# Interface variants of a nanobody designed against a PIN domain-containing protein

Target, a PIN domain-containing protein from the TACK group (possibly one domain of it): MALLENDTIFAYLNEYDPNHATAERIFQKLEKGDIQVEISSVSLIEMELIYRSEKMEDKLLKHLAAVAALPNVKYIALTPDVAVASVYLRQTLNLTFFDSHYAATALNLDRTIISFDKAYDKVPGLTRIKPDTI

Starting nanobody (VHH): EVQLVESGGGLVQPGGSLTLSCAASGSIFEILISAWYRQAPGKKRELVAGINNGGSTNYMDSVKGRFTISRDNAKNSVYLQMNSLRAEDTAVYYCTALALSRDRPGLGLYWGQGTLVTVSS

Modelled complex:
């Protein structure tokens, strides 16, 4: 069971995203139960921060509710051990703030992440699954 | 349980060399990243050097060209070769590892107890 990164969720929620068609296919499989994924609770916080930064607060409640209603998703709460690991990854690999959290979360679980972002390829022990291969 | 044990610290003259060793024991499956940190009295703890399981390394600017981090996966050991030592390198050096183990599901960060390096004439 892989961790689903926000970049795929955002591609799904925005029909004009160049990766929208790929994301839509993944979410159709998720709705049907052909796949199951994990989503970090930190992903929801990142979504809020991005929506505030992009002046999209009017869509936030609806989009958060849609993500929360997704079937075949296991939500992963942030734990202290994961938070510590995220800081260590940031210091040793120069990952960005949210990328370090998602990497640490995935390493603490099944060590797989679904993402368009090649930055995860430099994380030891983590396997990135390209969304177009699902 | 994973344990990290440092050795090789001591007193050395400026310009001298030391090799620090870090041996990992216990139920380790895989060390993903190891790093040496140091802390001098009254100073902040700082990252000195890191190495990942693929052999990629990074160093703080002040030690580049003088220090070399390496690992021996067969021995679950990490080394810090310190050359051209200076008074400002005086600190307690800590081995760290981000690792996967069987004792708990998921990821753990482990620290050694520290080994003192004193550079003084």
């Amino acid at each position: 069971m892989a961790l689903l990164e926000n970049d795929t969720i955002f591609a799904y929620l925005n029909e004009y995203d160049p990766n929208h068609a790929t994301a839509e296919r993944i979410f159709q499989k998720l709705e049907k139960g052909d796949i199951q994924v994990e989503i970090s609770s930190v992903s929801l916080i990142e979504m809020e921060l991005i929506y505030r930064s992009e002046k999209m607060e009017d869509k936030l409640l609806k989009h958060l509710a849609a993500v929360a209603a997704l079937p075949n998703v296991k939500y992963i709460a942030l734990t202290p051990d994961v938070a510590v690991a995220s800081v260590y990854l940031r210091q040793t690999l120069n990952l960005t703030f949210f990328d370090s959290h998602y990497a640490a979360t995935a390493l603490n679980l099944d060590r797989t992440i679904i993402s368009f972002d090649k930055a995860y390829d430099k994380v030891p022990g983590l396997t990135r699954i390209k969304p177009d291969t699902i | 349980e994973v344990q990290l044990v440092e050795s090789g610290g001591g007193l050395v003259q400026p310009g001298g060399s030391l090799t620090l060793s870090c041996a990992a024991s216990g139920s380790i499956f895989e060390i993903l990243i190891s790093a040496w940190y140091r802390q001098a009295p009254g100073k902040k703890r700082e990252l000195v050097a890191g190495i990942n399981n693929g052999g990629s390394t990074n160093y703080m600017d002040s030690v580049k060209g003088r220090f070399t981090i390496s690992r021996d996966n067969a021995k679950n050991s990490v080394y810090l070769q310190m050359n051209s030592l200076r008074a400002e390198d005086t600190a307690v050096y800590y081995c760290t590892a981000l690792a996967l183990s069987r004792d708990r599901p998921g990821l753990g960060l482990y620290w050694g107890q520290g080994t003192l390096v004193t550079v003084s004439s």

The site is a largely helical surface comprising target residues between D81 and L93, together with L107 and N108, bordered by the loop residues R111 and P124. The nanobody meets it with all three CDRs and the framework residues Y37 and L47. All structures and effects described here are computational predictions, and no binding was measured.

Residues are numbered sequentially along each chain, without an antibody numbering scheme. Each variant is compared with its parent sequence, the best design up to that point, and mutations are carried forward only where stated.

## CDR1 and CDR3 at the borders of the site

The L32W mutation enlarges a CDR1 leucine that rests against target L107. The variant scores far below the starting sequence, and no reliable complex is obtained. The indole ring may be too bulky for the space available.

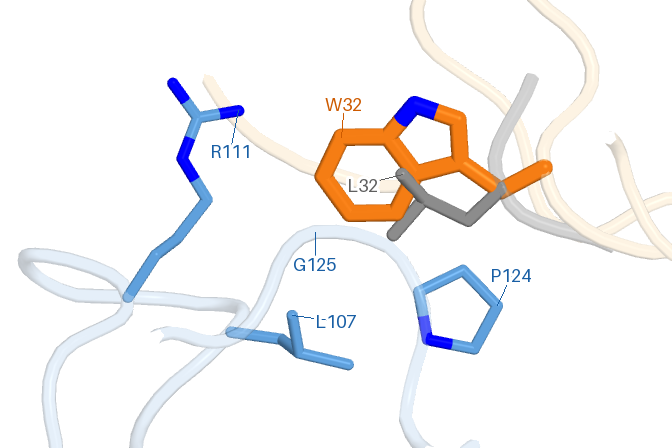
Binder mutation L32W, with the old side chain in gray, the new one in orange, and target L107, R111, P124 and G125 in blue. In every panel, a dashed line is a polar contact in that particular model; the text counts only contacts that most of the models share.

G108H adds a side chain at a CDR3 glycine that has no consistent contact with the target. It is predicted to boost binding and enters the parent sequence. The histidine lies against target D81 and hydrogen bonds to it, while binder R104 loses its salt bridge to that residue. A compact polar ring may be a better partner for this carboxylate than a long, flexible arginine.

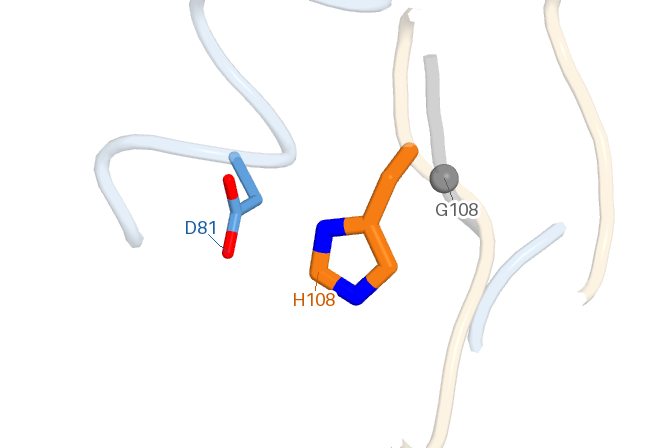
Binder mutation G108H beside target D81.

## The surface around target Y88 and R111

N58Q and T96Y are introduced together. Binder N58 only grazes target T92, whereas binder T96 packs against target Y88 and hydrogen bonds to it. Predicted binding is greatly diminished, and the nanobody cannot be placed with confidence. Crowding of Y88 by the new tyrosine is a plausible cause, although neither mutation is tested alone.

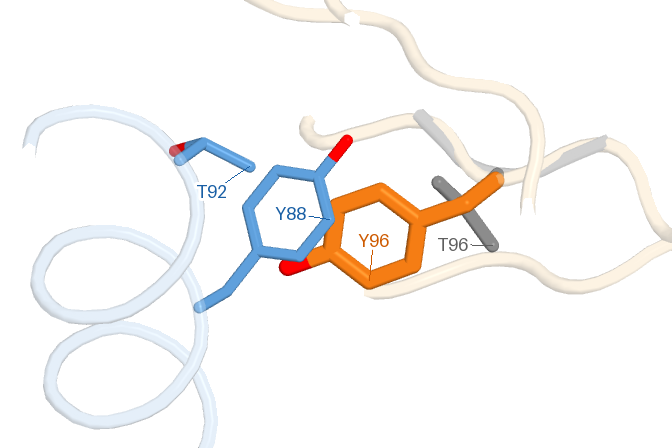
T96Y laid onto the parent's pose, with target Y88 and T92.

Another variant combines E30R, I33L and N53S. In the parent sequence, E30 forms a salt bridge with target R111, I33 sits among target Y88, T92, L93 and P124, and N53 brushes P124. The combination scores far below the parent. Binder R30 finds no stable partner, L33 keeps the isoleucine's contacts except T92, and S53 remains marginal. Charge reversal opposite R111 probably contributes, as may the looser fit at position 33.

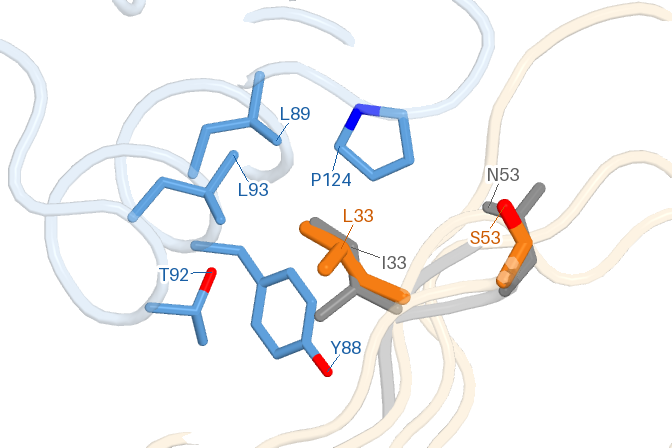
I33L and N53S with target Y88, L89, T92, L93 and P124.

E30S and L98V shorten both the glutamate paired with target R111 and a CDR3 leucine lying across target A85, Y88 and L89. Together they are predicted to diminish binding sharply, leaving no well-defined binding mode. Serine cannot form the salt bridge and valine has less reach toward the helix, so either could be responsible.

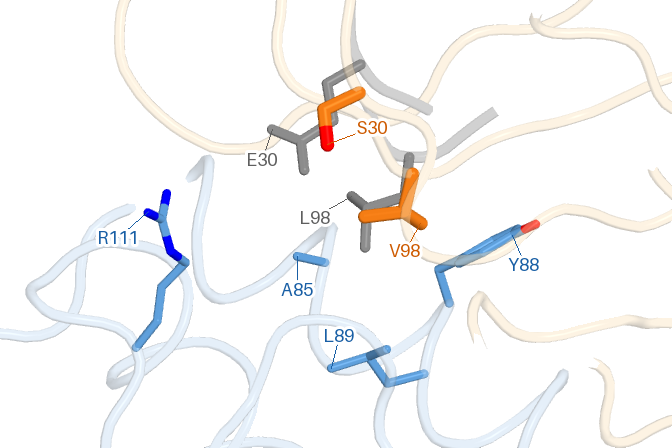
L98V and E30S with target A85, Y88, L89 and R111.

A35Y is paired with L107T. Binder A35 has a backbone hydrogen bond to target Y88; binder L107 packs against the target's own L107 and has a backbone hydrogen bond to target N108. This variant scores far below the parent sequence, with an uncertain pose. Tyrosine may not fit so close to Y88, and threonine brings a hydroxyl to a nonpolar contact, but these effects cannot be separated.

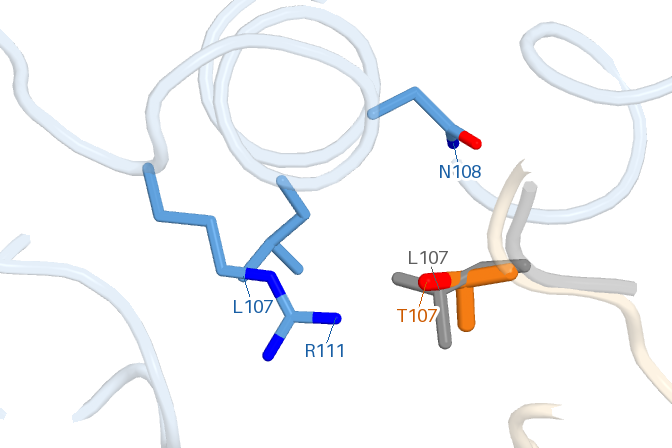
Binder L107T laid onto the parent's pose, with target L107, N108 and R111.

## Nonpolar contacts and their neighbors

L32M substitutes an unbranched side chain for the CDR1 leucine touching target L107. The mutation is predicted to diminish binding. Methionine settles against target G125 instead, which suggests that leucine's shape fits better in this sequence background.

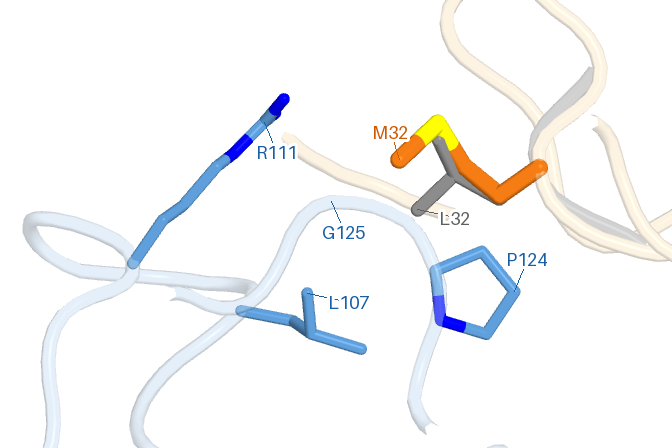
L32M with target L107, R111, P124 and G125.

In L109K, lysine replaces a CDR3 leucine that covers target V84 and Y88. The result falls far below the parent sequence and yields no dependable model of the complex. A likely reason is the cost of stripping water from a charged group against a nonpolar patch.

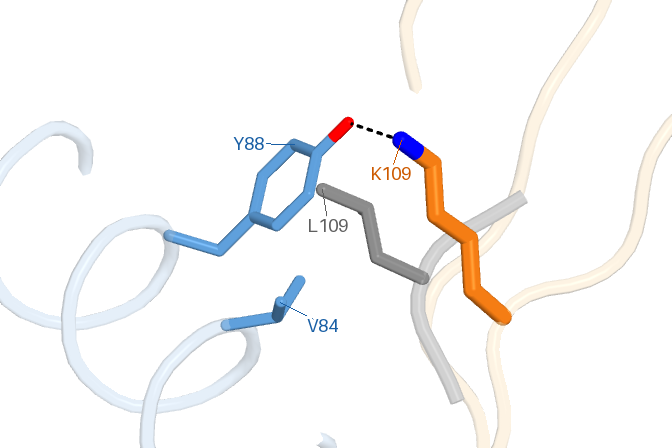
L109K with target V84 and Y88.

E30Q, N53Y and T96Y alter, respectively, the salt-bridge partner of target R111, a residue skimming target P124, and the threonine hydrogen bonded to target Y88. Modelled binding is strongly diminished, and no convincing arrangement emerges. As with T96Y, a large ring may crowd Y88, although the lost charge and the added bulk at position 53 could also matter.

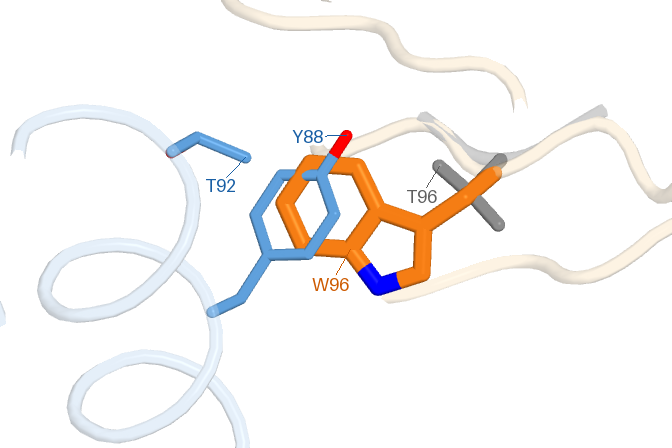
T96W laid onto the parent's pose, with target Y88 and T92.

S34M changes a serine that lightly touches target Y88, and the accompanying L107V trims the leucine that contacts target L107 and N108. The pair scores above the parent sequence, and both mutations are carried forward. Binder V107 preserves the packing and the backbone hydrogen bond, while M34 still makes little contact with Y88. Elsewhere in the binder, L32 gains contact with target P124 and L100 regains its starting contact with target R111, but A35 loses its hydrogen bond. A small adjustment of the loops may underlie the gain, which cannot be assigned to either mutation.

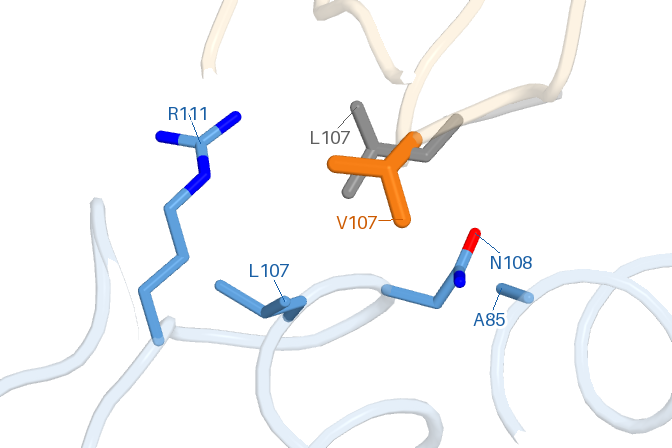
Binder L107V with target A85, L107, N108 and R111.

L32V shortens the CDR1 leucine, which now spans target L107 and P124. It is predicted to diminish binding substantially. Valine reaches only P124, although binder A35 recovers its backbone hydrogen bond to target Y88. The side chain may be too short, but the contacts alone do not explain so large an effect.

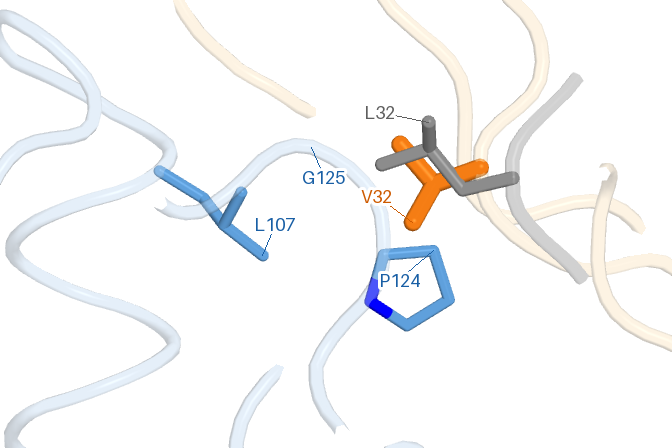
L32V with target L107, P124 and G125.

## CDR3 along the helices and the adjoining loops

L98F places an aromatic ring where leucine meets target A85, Y88 and L89. The variant scores about level with the parent sequence, so leucine is retained. Phenylalanine keeps those contacts and also reaches target L107. Binder V107 trades its hydrogen bond to target N108 for a backbone-to-backbone bond with target L107, binder L32 leaves target L107 for G125, and binder L100 loses target R111. These gains and losses appear to offset one another.

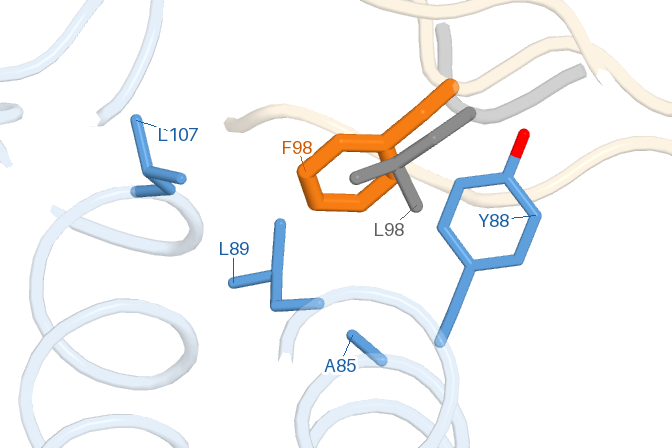
L98F with target A85, Y88, L89 and L107.

P105Y and V107N replace a proline in glancing contact with target N108 and the valine engaging target L107 and N108. The variant scores below the parent sequence. Neither new residue holds a steady contact; binder L32 also loses target L107, and binder L98 loses target A85 and L89. Binder N58 and S101 now hydrogen bond to target N94 and R111, respectively, and binder R102 forms a salt bridge with target D81. CDR3 seems to rearrange, with the new polar contacts failing to compensate for the lost packing.

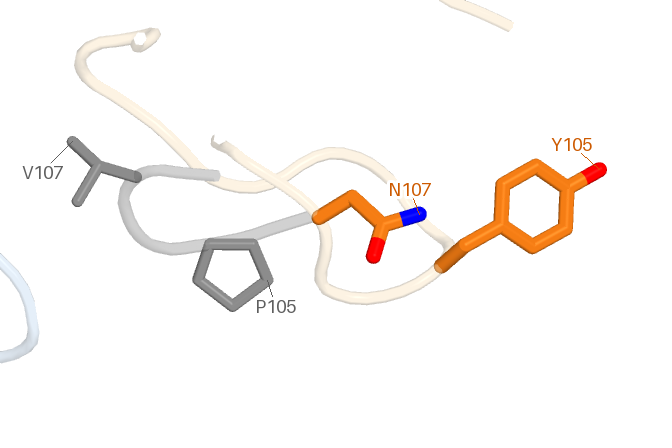
Binder mutations V107N and P105Y, with the parent laid onto the variant's pose.

L109W enlarges the leucine lying over target V84 and Y88. Predicted binding is markedly diminished. Tryptophan touches the same residues, while binder L100 loses contact with target R111, a change that hardly accounts for the outcome. Taken with L109K, this suggests a preference for a nonpolar side chain of moderate size.

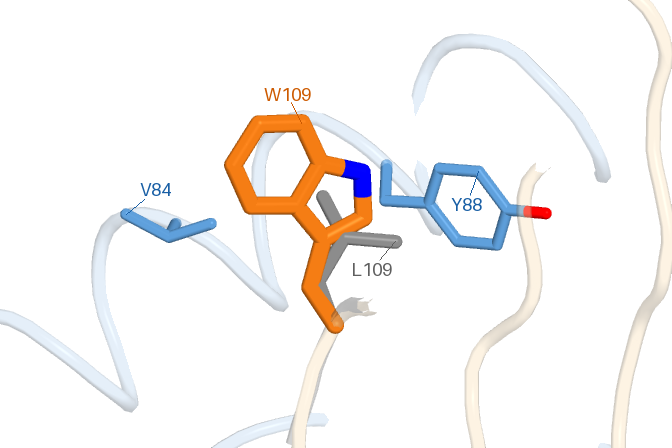
L109W with target V84 and Y88.

L32M, N52T and L100S change one residue in each CDR. In the parent sequence, L32 contacts target L107 and P124, N52 rests on P124, and L100 lies against target R111. The combination is predicted to boost binding and is retained. Binder M32 and T52 both pack against P124, M32 lacks the leucine's contact with L107, and S100 scarcely reaches R111. The contacts offer no clear explanation. Since L32M alone scores below an earlier parent, its effect may depend on context or be outweighed by the other mutations.

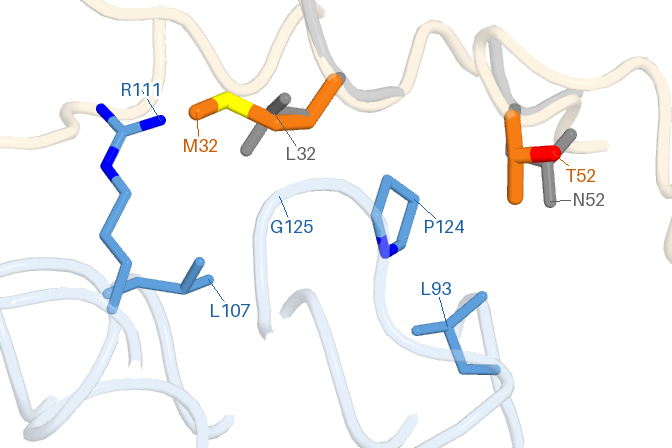
L32M and N52T with target L93, L107, R111, P124 and G125.

## The interface as a whole

The highest-ranked design carries L32M, S34M, N52T, L100S, L107V and G108H. It scores far above the starting nanobody, and its interface is predicted with confidence.

Final sequence: EVQLVESGGGLVQPGGSLTLSCAASGSIFEIMIMAWYRQAPGKKRELVAGITNGGSTNYMDSVKGRFTISRDNAKNSVYLQMNSLRAEDTAVYYCTALASSRDRPGVHLYWGQGTLVTVSS

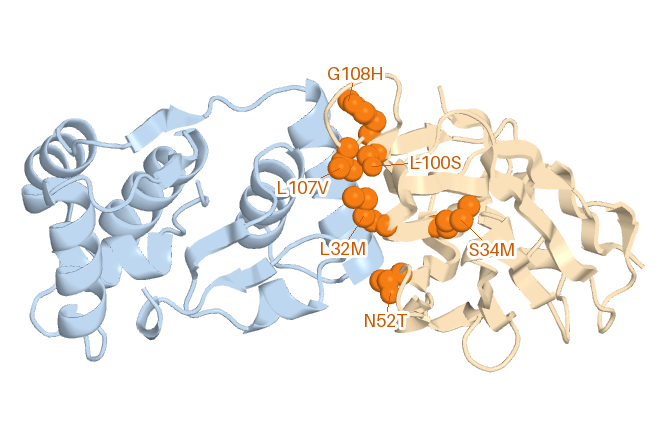
The final complex, with the target in pale blue, the binder in pale orange, and side chains that differ from the start as orange spheres.

The predictions favor a binder that surrounds target Y88 with closely fitting, mostly nonpolar side chains: I33, A35, Y37, T96, L98 and L109. Of these, T96 adds a hydrogen bond to Y88 and Y37 one to target Q91, while binder L47 and N58 engage target Q91 and T92. Position 98 accepts leucine or phenylalanine, whereas position 109 favors leucine over lysine or tryptophan. Around this core, the preferred binder has an aliphatic residue at 107 against target L107, glutamate at 30 opposite target R111, histidine at 108 beside target D81, and M32 and T52 on target P124.

The predictions disfavor tryptophan or valine at binder position 32, and support methionine there only in combination with other changes. They also argue against large rings at 35 or 96, polar residues at 107 and loss of the negative charge at 30, although the evidence for these comes only from variants with several mutations.